Reading a nanobody interface on an AcrR-family regulator, one design at a time

The target is an AcrR family transcriptional regulator from Petropleomorpha daqingensis, possibly a single domain of it: MDMQGLATELGVTRMTLHRHTGGRDRLIGEALWQLSAQAWARSEEEVDGDRRPDDGELRSARVIRAFNGRLVESRAVRTLLDTEPELSLRLITDPDGPIQPRTIARTLRLIESDERAGRLRPVIAREDLAYALVKLAEAFLFGDLAAGRPVALQTANQVQTALLEAGRTRPGGT
The binder is a nanobody of 114 residues, and this is the starting design: QVQLVESGGGLVQAEGSLRLSCLVSGDVEDVFEMGWYRQAPGKQREFVARILGSGRISYADSVRGRFTISKDNSKKTLYLQMGSLQPEDTAVYYCRLISDDDYWGQGTQVTVSS

This is the structural model for those sequences.
């Protein structure tokens, strides 16, 4: 598949392809980020639109769980990990690349929002917590997907939620 | 709109010094990281230095001890003080700011003559 065909399949423009040094690899990284950004936005909409009573669980935990589910179910993400497993995993986990730093930043925003609302006092520094949550997703979700192993999505969600909820404050009115 | 504008690049002799500045225009909430990267001709862009929102600082091994990153929040400016410059430090230097979005400056050329 040439670069134009790949750009079309992943939903990126010719202008995006034209601007990136490194060509194909950079294009794939930006496409993976676009998919991730859409999943983040949809997960926040889902959680914020949920009309069911708040069960006291942190918003950050609910959004991250929805995000993990959307990524694991994404056909585009699975296709990239199936066809380019080493490259995709490298692009996702590169601390200086287009994906990991922005994923950590979004995770940190969720943590800080719960802190400002008085719902959370993180048990470790908030930047370290955001980093740890992202590293857990990398290990449980993307490492296993890239290796063709079964993804332990429920376990990943439970561990990330437990780490967040350890700092939960101000229990509900019960 | 957020923009990053680098300045302070130029031509300098080996063992010389330069100070790079990066002015952040516009408002950015929840800054996760500000940093410097560089790209030499024919090479991939590489990390140089960063400051996290917490104040935690990291350097690439190749510049540790010679370069100092700092910021002035009141002036919305990131700095890179570069000392003991060598020809291998020749590159375009880029400012990066990561928040909800990933911002890059246009770059400033640093050329170290032998």
């Amino acid at each position: 598949m040439d670069m134009q065909g790949l750009a079309t399949e992943l939903g990126v423009t010719r202008m995006t392809l034209h601007r990136h040094t490194g060509g194909r690899d950079r294009l794939i990284g930006e496409a993976l980020w676009q998919l991730s950004a859409q999943a983040w936005a949809r997960s926040e909409e889902e959680v914020d639109g949920d009309r069911r009573p708040d069960d006291g669980e942190l918003r950050s935990a609910r959004v991250i769980r929805a995000f993990n589910g959307r990524l694991v179910e994404s056909r585009a993400v699975r296709t990239l990990l199936d066809t380019e497993p080493e490259l995709s995993l490298r692009l996702i986990t590169d601390p200086d690349g287009p994906i990991q730093p922005r994923t950590i930043a979004r995770t940190l925003r969720l943590i800080e929002s719960d802190e400002r609302a008085g719902r959370l006092r993180p048990v470790i520094a908030r930047e370290d917590l955001a980093y740890a949550l992202v590293k857990l997703a990398e290990a449980f979700l993307f490492g296993d997907l890239a290796a063709g192993r079964p993804v332990a999505l429920q376990t990943a969600n439970q561990v990330q939620t437990a780490l967040l909820e350890a700092g939960r404050t101000r229990p509900g009115g019960t | 709109q957020v923009q990053l504008v680098e300045s302070g690049g130029g031509l300098v002799q080996a063992e010389g010094s330069l100070r790079l500045s990066c002015l952040v225009s516009g408002d950015v909430e929840d800054v996760f990281e500000m940093g410097w990267y560089r790209q030499a001709p024919g090479k991939q862009r590489e990390f140089v230095a960063r400051i996290l929102g917490s104040g935690r600082i990291s350097y690439a091994d190749s510049v540790r001890g010679r370069f100092t990153i700092s910021k002035d929040n009141s002036k919305k400016t990131l700095y890179l003080q570069m000392g003991s410059l060598q020809p291998e430090d020749t590159a375009v230097y880029y400012c990066r700011l990561i928040s909800d979005d990933d911002y890059w400056g246009q770059g400033t050329q640093v050329t170290v003559s032998s």

Proteins of this family typically bind DNA and switch genes off. Nothing here was tested in the lab: the structures and the verdicts on binding are all computed. Binder numbers simply count along the chain shown, so they won't match the usual antibody numbering schemes.

The site on the target has three parts. A loop carries Asp96 and Gly97. The helix after it offers a mixed face, with Pro101, Ile104, Ala105 and Leu108 as its greasy side and Arg102, Arg106 and Arg109 as its positive one. A second helix adds two acids, Glu127 and Asp128.

In the starting model, the binder's Phe32, in CDR1, sat against Ile104, Ala105 and Leu108. Arg50 and Arg56, both in CDR2, formed salt bridges with Asp96 and Asp128. In CDR3, Arg96 hydrogen-bonded to the backbone of Asp96 and Gly97, Ile98 lay on Pro101 and Arg102, Asp100 paired with Arg109, and Asp102 rested on Arg102. The framework residues Tyr37 and Phe47 also touched Asp96. Each design below changes the best design so far, and its mutations are kept only if it is predicted to bind better.

The first design combined S54P in CDR2 with D101E in CDR3. Ser54 had only light contact with the target's Glu127, and Asp101 only light contact with Arg102. Versus the best design so far, the pair was predicted to bind worse, so neither mutation was kept. The model offered no binding arrangement it trusted, so the new contacts are unknown. Proline is rigid and may have suited the CDR2 loop poorly, but D101E was changed alongside it.

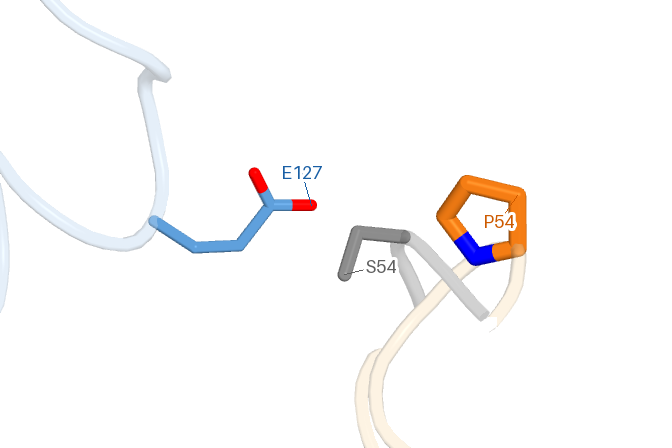
S54P laid onto the earlier design's pose, with the old side chain in gray, the new one in orange and the target's Glu127 in blue. The close-ups each come from a single predicted structure, whose polar contacts are dashed; the description keeps to bonds found in a majority of the models.

Next came F32K, S54L and S99G together. Phe32 held the greasy patch of Ile104, Ala105 and Leu108, Ser54 brushed Glu127, and Ser99, in CDR3, brushed Ala105. What this trio did to predicted binding was weaken it, and the best design so far stayed as it was. Again there was no reliable pose to read. A likely contributor is F32K, which would put a charged side chain where an aromatic ring had met nonpolar residues.

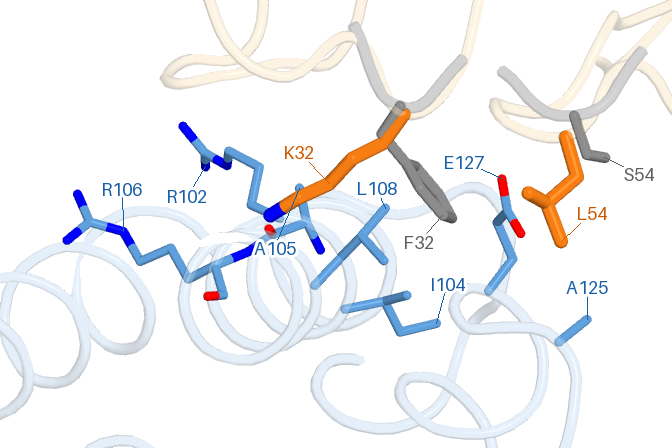
F32K and S54L laid onto the earlier design's pose, with the target's Arg102, Ile104, Ala105, Arg106, Leu108, Ala125 and Glu127 drawn.

The third design paired S54Y with D102Q. Ser54 made its slight contact with Glu127, while Asp102 lay against the target's Arg102. The model's comment on this pair: it seems to hurt binding. Both mutations were dropped, and the binding mode could not be trusted. D102Q removes a negative charge beside a positive arginine, which may have cost something, though the larger Tyr54 could equally be to blame.

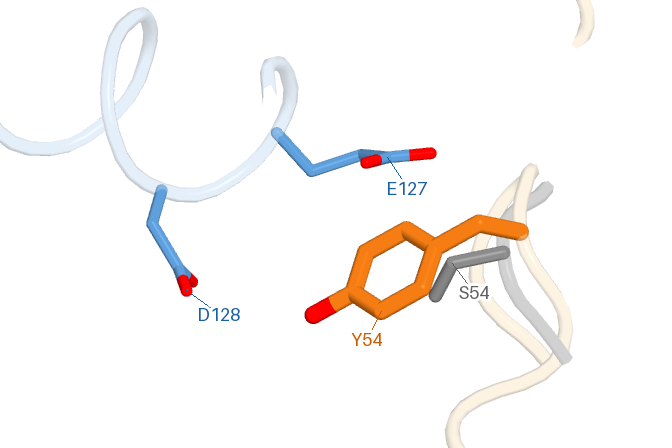
S54Y laid onto the earlier design's pose, with the target's Glu127 and Asp128 drawn.

S54G and S99H followed. The two serines were the same light touches as before, Ser54 on Glu127 and Ser99 on Ala105. Versus the best design so far, this version was predicted to bind worse, and it was set aside. With no dependable pose, the contacts don't explain why. Neither serine was doing much in the model, so the result warns that a quiet position isn't always free to change.

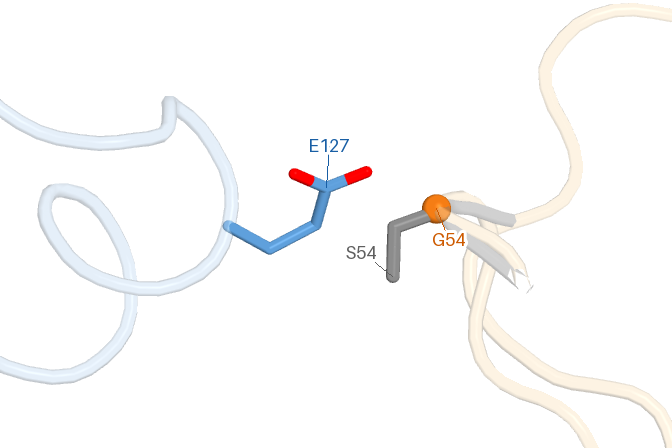
S54G laid onto the earlier design's pose, with the target's Glu127 drawn.

The fifth design changed three residues with substantial contacts: F32D, R50Y and D100S. Phe32 covered the greasy patch, Arg50 was bridged to the target's Asp96, and Asp100 to its Arg109. What the three did to predicted binding was weaken it, and none was carried forward. The model didn't settle on a pose. The simplest inference is lost charge pairing, since neither Tyr50 nor Ser100 can form the salt bridge its predecessor made. F32D may have added to the damage.

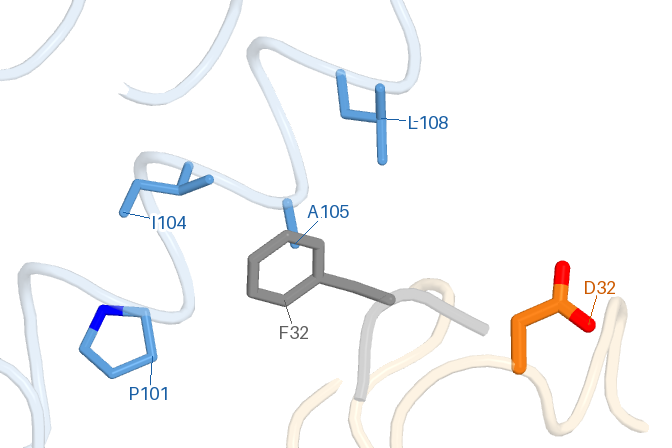
F32D laid onto the earlier design's pose, with the target's Pro101, Ile104, Ala105 and Leu108 drawn.

Then came R56Y, D100S and D102H. Arg56 formed the salt bridge with Asp128, Asp100 the one with Arg109, and Asp102 lay on Arg102. By the model's reckoning, this combination seems to hurt binding, and the best design so far was unchanged. No pose was firm enough to show new contacts. All three mutations take away a charge that faced its opposite on the target, a plausible reason for the loss, though the design can't say which one mattered most.

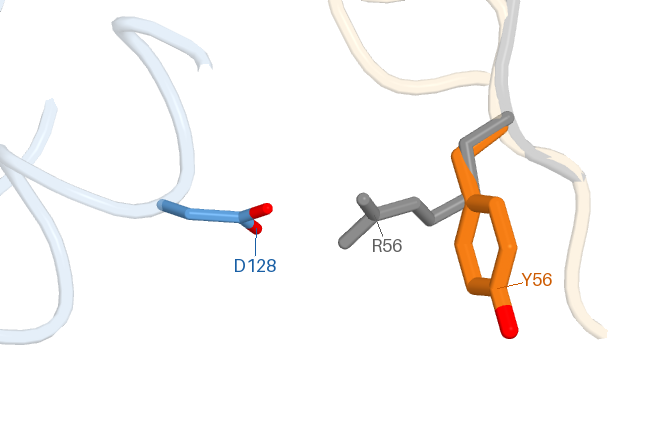
R56Y laid onto the earlier design's pose, with the target's Asp128 drawn.

The next design was gentler in places: F32L, D100E and D102H. Phe32 sat on Ile104, Ala105 and Leu108, Asp100 was bridged to Arg109, and Asp102 touched Arg102. Versus the best design so far, it was predicted to bind worse, and the mutations were discarded. The pose was again unreliable. Leu32 stays greasy but gives up the aromatic ring, and Glu100 keeps its negative charge, so neither swap is an obvious culprit. His102 weakens the charge match with Arg102, but the three can't be separated.

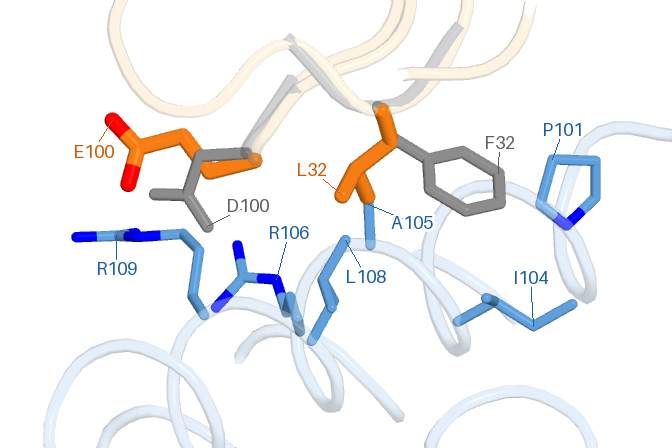
F32L and D100E laid onto the earlier design's pose, with the target's Pro101, Ile104, Ala105, Arg106, Leu108 and Arg109 drawn.

S54R and S99D came next, both adding charge where small serines had grazed Glu127 and Ala105. What the pair did to predicted binding was weaken it, and it was not kept. On paper, an arginine near Glu127 sounds attractive, so charge alone doesn't account for this result. Without a trustworthy pose, the contacts leave it unexplained.

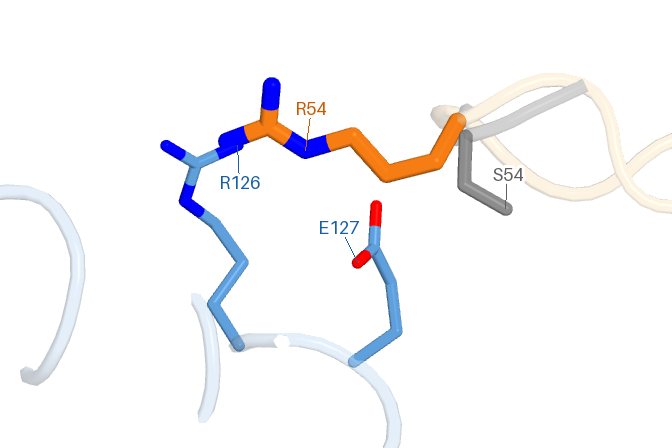
S54R laid onto the earlier design's pose, with the target's Arg126 and Glu127 drawn.

The ninth design held three CDR3 mutations: I98Q, S99F and D101E. Ile98 lay across Pro101 and Arg102, Ser99 skimmed Ala105, and Asp101 skimmed Arg102. The prediction was that these changes seem to hurt binding, and the best design so far stood. There was no confident arrangement to inspect. Gln98 is polar where a greasy side chain had met Pro101, which may be part of the reason, but the bulky Phe99 arrived with it.

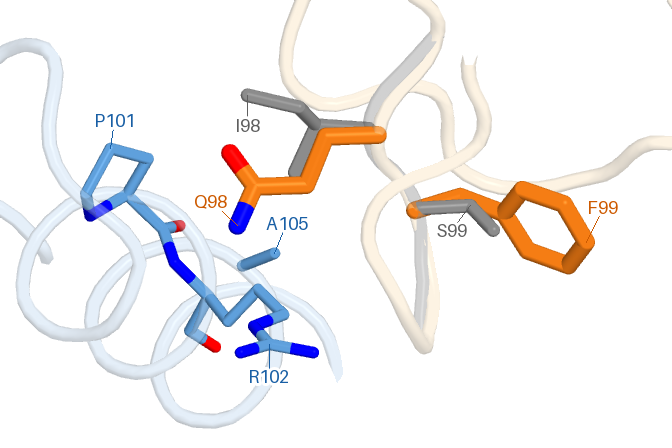
I98Q and S99F laid onto the earlier design's pose, with the target's Pro101, Arg102 and Ala105 drawn.

F32G, R56H and D102Y were then tried together. The old residues were Phe32 on the greasy patch, Arg56 in its salt bridge with Asp128, and Asp102 against Arg102. Versus the best design so far, this one was predicted to bind worse, and nothing was carried forward. The model couldn't place it convincingly. Gly32 has no side chain to cover Ile104, Ala105 and Leu108, a likely loss, although the other two mutations also disturb charged contacts.

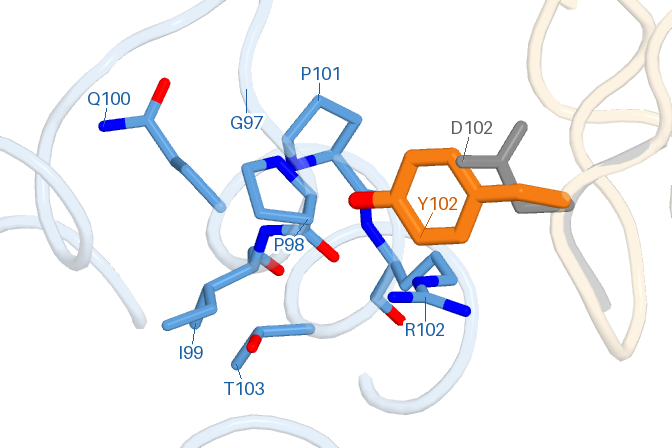
D102Y laid onto the earlier design's pose, with the target's Gly97, Pro98, Ile99, Gln100, Pro101, Arg102 and Thr103 drawn.

The next design joined F32Y to R96I and S99R. Phe32 covered the greasy patch, Arg96 hydrogen-bonded to the backbone of Asp96 and Gly97, and Ser99 lightly met Ala105. What the trio did to predicted binding was weaken it, so the best design so far remained. No trusted pose emerged. Tyr32 keeps an aromatic ring, whereas Ile96 can't make the side-chain hydrogen bonds that Arg96 made. That makes R96I a reasonable suspect, with S99R not ruled out.

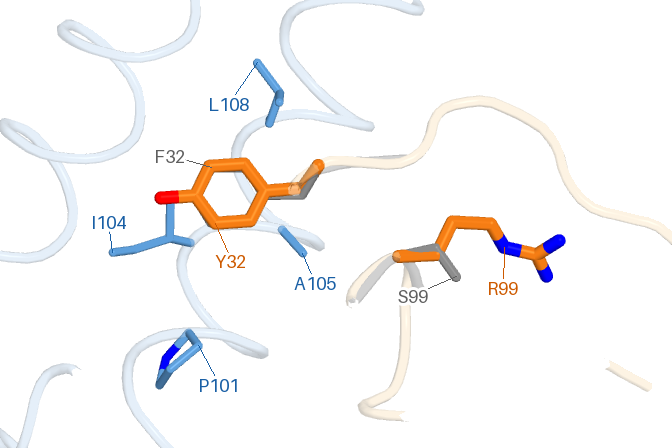
F32Y and S99R laid onto the earlier design's pose, with the target's Pro101, Ile104, Ala105 and Leu108 drawn.

F32Y returned in the following design, this time with I98V and S99T. Phe32, Ile98 and Ser99 had the contacts already described, on the greasy patch, on Pro101 and Arg102, and on Ala105. The model's verdict was that this set seems to help binding, and it became the best design so far. In a pose the model now trusted, Tyr32 lay on Pro101, Ile104 and Ala105, and Val98 kept Ile98's contacts. Thr99 grazed Arg102 and Ala105. Elsewhere, the binder's Asp30 reached Arg109 and Asp100 reached Arg106, while Tyr37 lost its hydrogen bond to Asp96. All three swaps are conservative, which may be why the interface held, but the credit can't be divided.

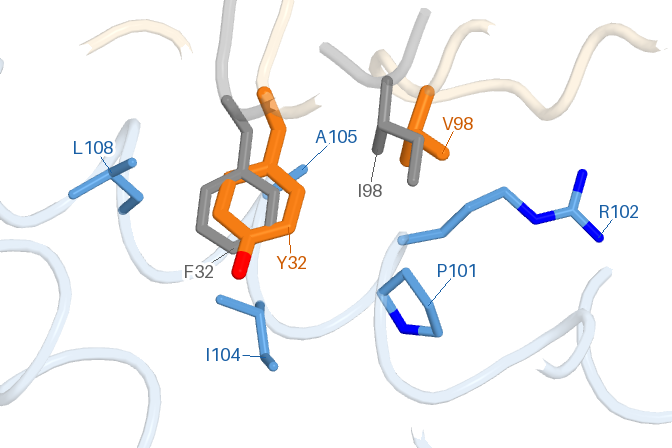
F32Y and I98V in the modelled complex, with the target's Pro101, Arg102, Ile104, Ala105 and Leu108 drawn.

Attention then moved to CDR2, with L52F and R56K. Leu52 rested on the target's Glu127, and Arg56 was bridged to Asp128. Versus the best design so far, the pair was predicted to bind worse, and it was dropped. Neither Phe52 nor Lys56 kept a steady contact with the target, and Ser54 lost a backbone hydrogen bond to Glu127. Lysine has the same charge as arginine, so at position 56 charge alone may not be enough.

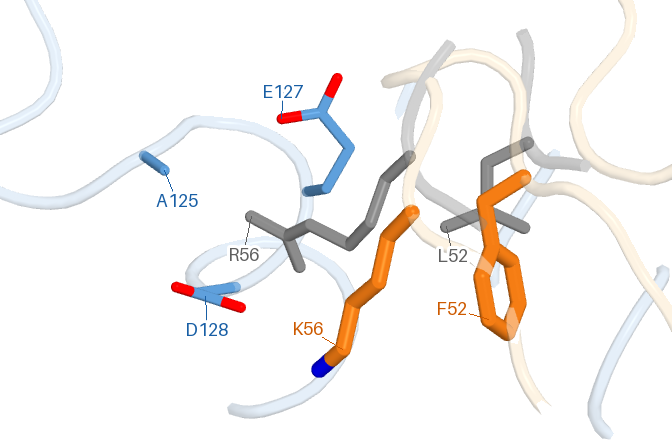
L52F and R56K in the modelled complex, with the target's Ala125, Glu127 and Asp128 drawn.

The next design changed the same CDR2 position differently, pairing L52S with D100E. Leu52 lay on Glu127, and Asp100 formed salt bridges with Arg106 and Arg109. What the pair did to predicted binding was strengthen it, and by a wide margin, so both mutations were carried forward. Ser52 now hydrogen-bonded to Glu127. Glu100 kept both salt bridges and added a backbone hydrogen bond to Arg102, and Tyr37 regained its bond to Asp96. A small polar side chain plausibly suits an acidic glutamate better than a greasy one does, but D100E may deserve part of the credit.

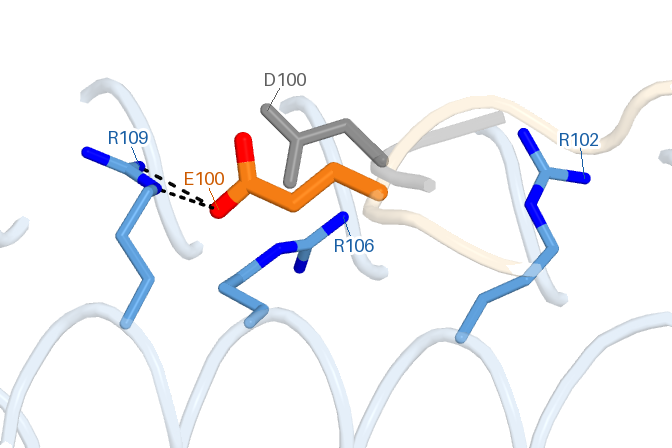
D100E in the modelled complex, with the target's Arg102, Arg106 and Arg109 drawn.

D30I, E33Y and G53S came next. Asp30 touched Arg109 but also sat near Glu112, a residue of like charge. Glu33 had no steady contact, and Gly53 made a backbone hydrogen bond to Glu127. The prediction was that this trio seems to help binding, and it became the best design so far. Ile30 lay on Leu108, Arg109 and Glu112. Tyr33 hydrogen-bonded to the backbone of Pro95 and rested on Pro101, Ser53 bonded to Glu127 through its side chain, and Tyr32 gained contact with Leu108. Removing the negative charge beside Glu112 is one likely benefit, though Tyr33 and Ser53 brought new contacts of their own.

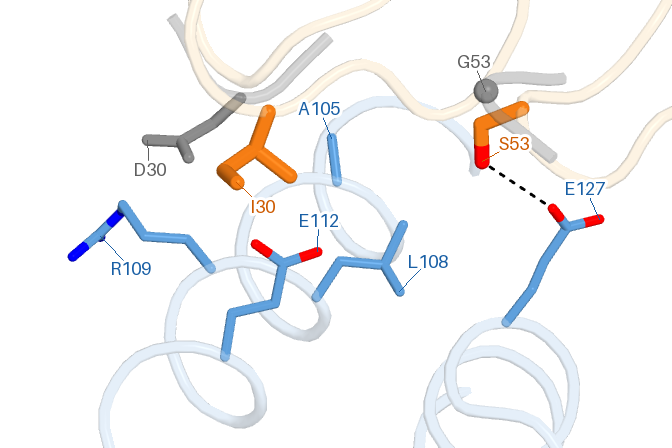
D30I and G53S in the modelled complex, with the target's Ala105, Leu108, Arg109, Glu112 and Glu127 drawn.

Another trio followed: I30E, S52N and R96N. Ile30 lay on Leu108, Arg109 and Glu112, Ser52 hydrogen-bonded to Glu127, and Arg96 bonded to the backbone of Asp96 and Gly97. Versus the best design so far, this design was predicted to bind far worse, and it was rejected. The model lost its confident pose. Glu30 would bring a negative charge back beside Glu112, which fits the drop, but the other two mutations altered polar contacts at the same time.

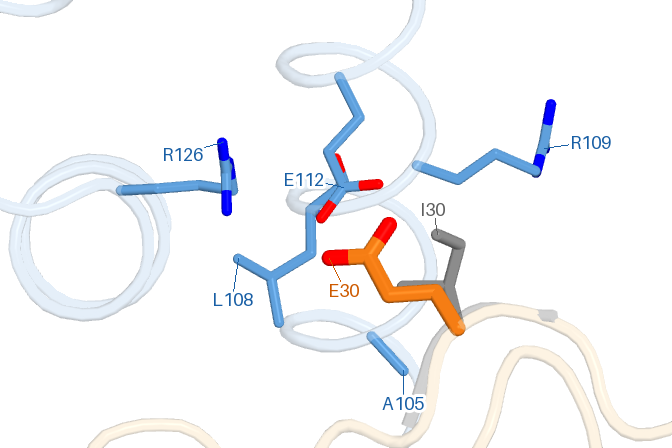
I30E laid onto the earlier design's pose, with the target's Ala105, Leu108, Arg109, Glu112 and Arg126 drawn.

I30D, Y32K and S52F were next. Ile30 and Ser52 had the roles just described, and Tyr32 now spanned Pro101, Ile104, Ala105, Leu108 and Glu127. What these mutations did to predicted binding was weaken it severely, and none was kept. Once more there was no pose to rely on. Lys32 would set a charge against a largely nonpolar patch, a probable part of the loss, with Asp30 and Phe52 as possible partners in it.

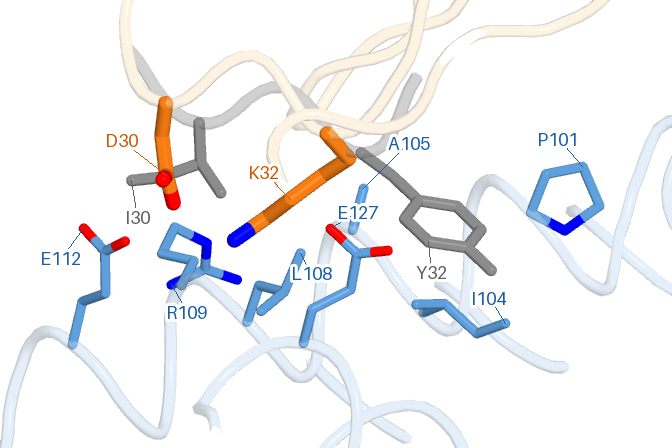
I30D and Y32K laid onto the earlier design's pose, with the target's Pro101, Ile104, Ala105, Leu108, Arg109, Glu112 and Glu127 drawn.

The last design made I30D, V31I and E100D together. Ile30 lay on Leu108, Arg109 and Glu112, and Val31 brushed Leu108. Glu100 touched Trp33 and Arg106, formed a salt bridge with Arg109, and made a backbone hydrogen bond to Arg102. In the model, this combination seems to hurt binding, so it was not carried forward. Here the pose was readable. Asp30 kept Arg109 but again sat near Glu112, a likely penalty. Ile31 had no steady contact, and Asp100 kept its salt bridge but lost Trp33. Ser54 also lost its backbone hydrogen bond to Glu127.

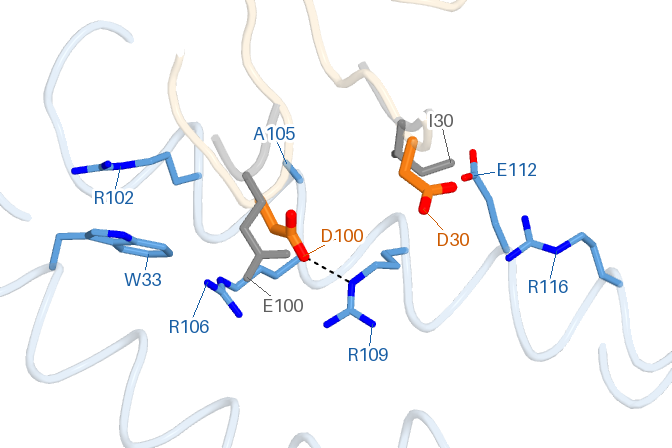
I30D and E100D in the modelled complex, with the target's Trp33, Arg102, Arg106, Arg109, Glu112 and Arg116 drawn.

That leaves the design with D30I, E33Y and G53S, built on the earlier gains, as the overall best. It is predicted to bind far better than the start, with a confident modelled interface: QVQLVESGGGLVQAEGSLRLSCLVSGDVEIVYYMGWYRQAPGKQREFVARISSSGRISYADSVRGRFTISKDNSKKTLYLQMGSLQPEDTAVYYCRLVTEDDYWGQGTQVTVSS

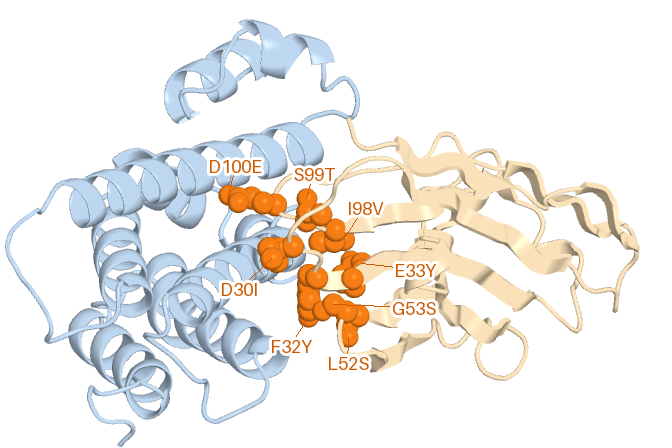
The whole final complex, with the target in pale blue, the binder in pale orange, and the side chains that differ from the start as orange spheres.

What does this target want from a binder? The predictions favor an aromatic side chain at position 32, over Pro101, Ile104, Ala105 and Leu108. Phe and Tyr both appear in well-ranked designs, while every design with Lys, Asp, Gly or Leu there fell behind, always alongside other mutations. Next to it, position 30 favors a nonpolar residue such as Ile. Asp or Glu there faces Glu112, and each design that put one back lost ground. Tyr33 looks useful against Pro95 and Pro101, but it was seen only in company.

Around Glu127, the predictions favor small polar residues: Ser at 52, 53 and 54. Phe52 appeared in two losing designs and Asn52 in one, and no replacement for Ser54 came out ahead, whether small, large, greasy or charged. Arg56 is best left to pair with Asp128, since Tyr, His and even Lys came with losses. Arg50 and Arg96 serve the Asp96 loop, and the designs that replaced them also fell back.

In CDR3, position 100 wants a negative charge facing Arg106 and Arg109. Glu is part of the best design, although it also appeared in a losing one, and both designs with Ser lost. Asp102 beside Arg102 is worth keeping, and position 98 favors a modest greasy residue, Val or Ile, over Gln. Position 99 accepted Thr, while Gly, His, Asp, Phe and Arg all came with losses.

The things to avoid, then, are negative charge near Glu112, charge on the greasy patch, and the loss of an arginine that pairs with an acid. Because the mutations nearly always came in groups, these are leanings to test one at a time, not settled rules.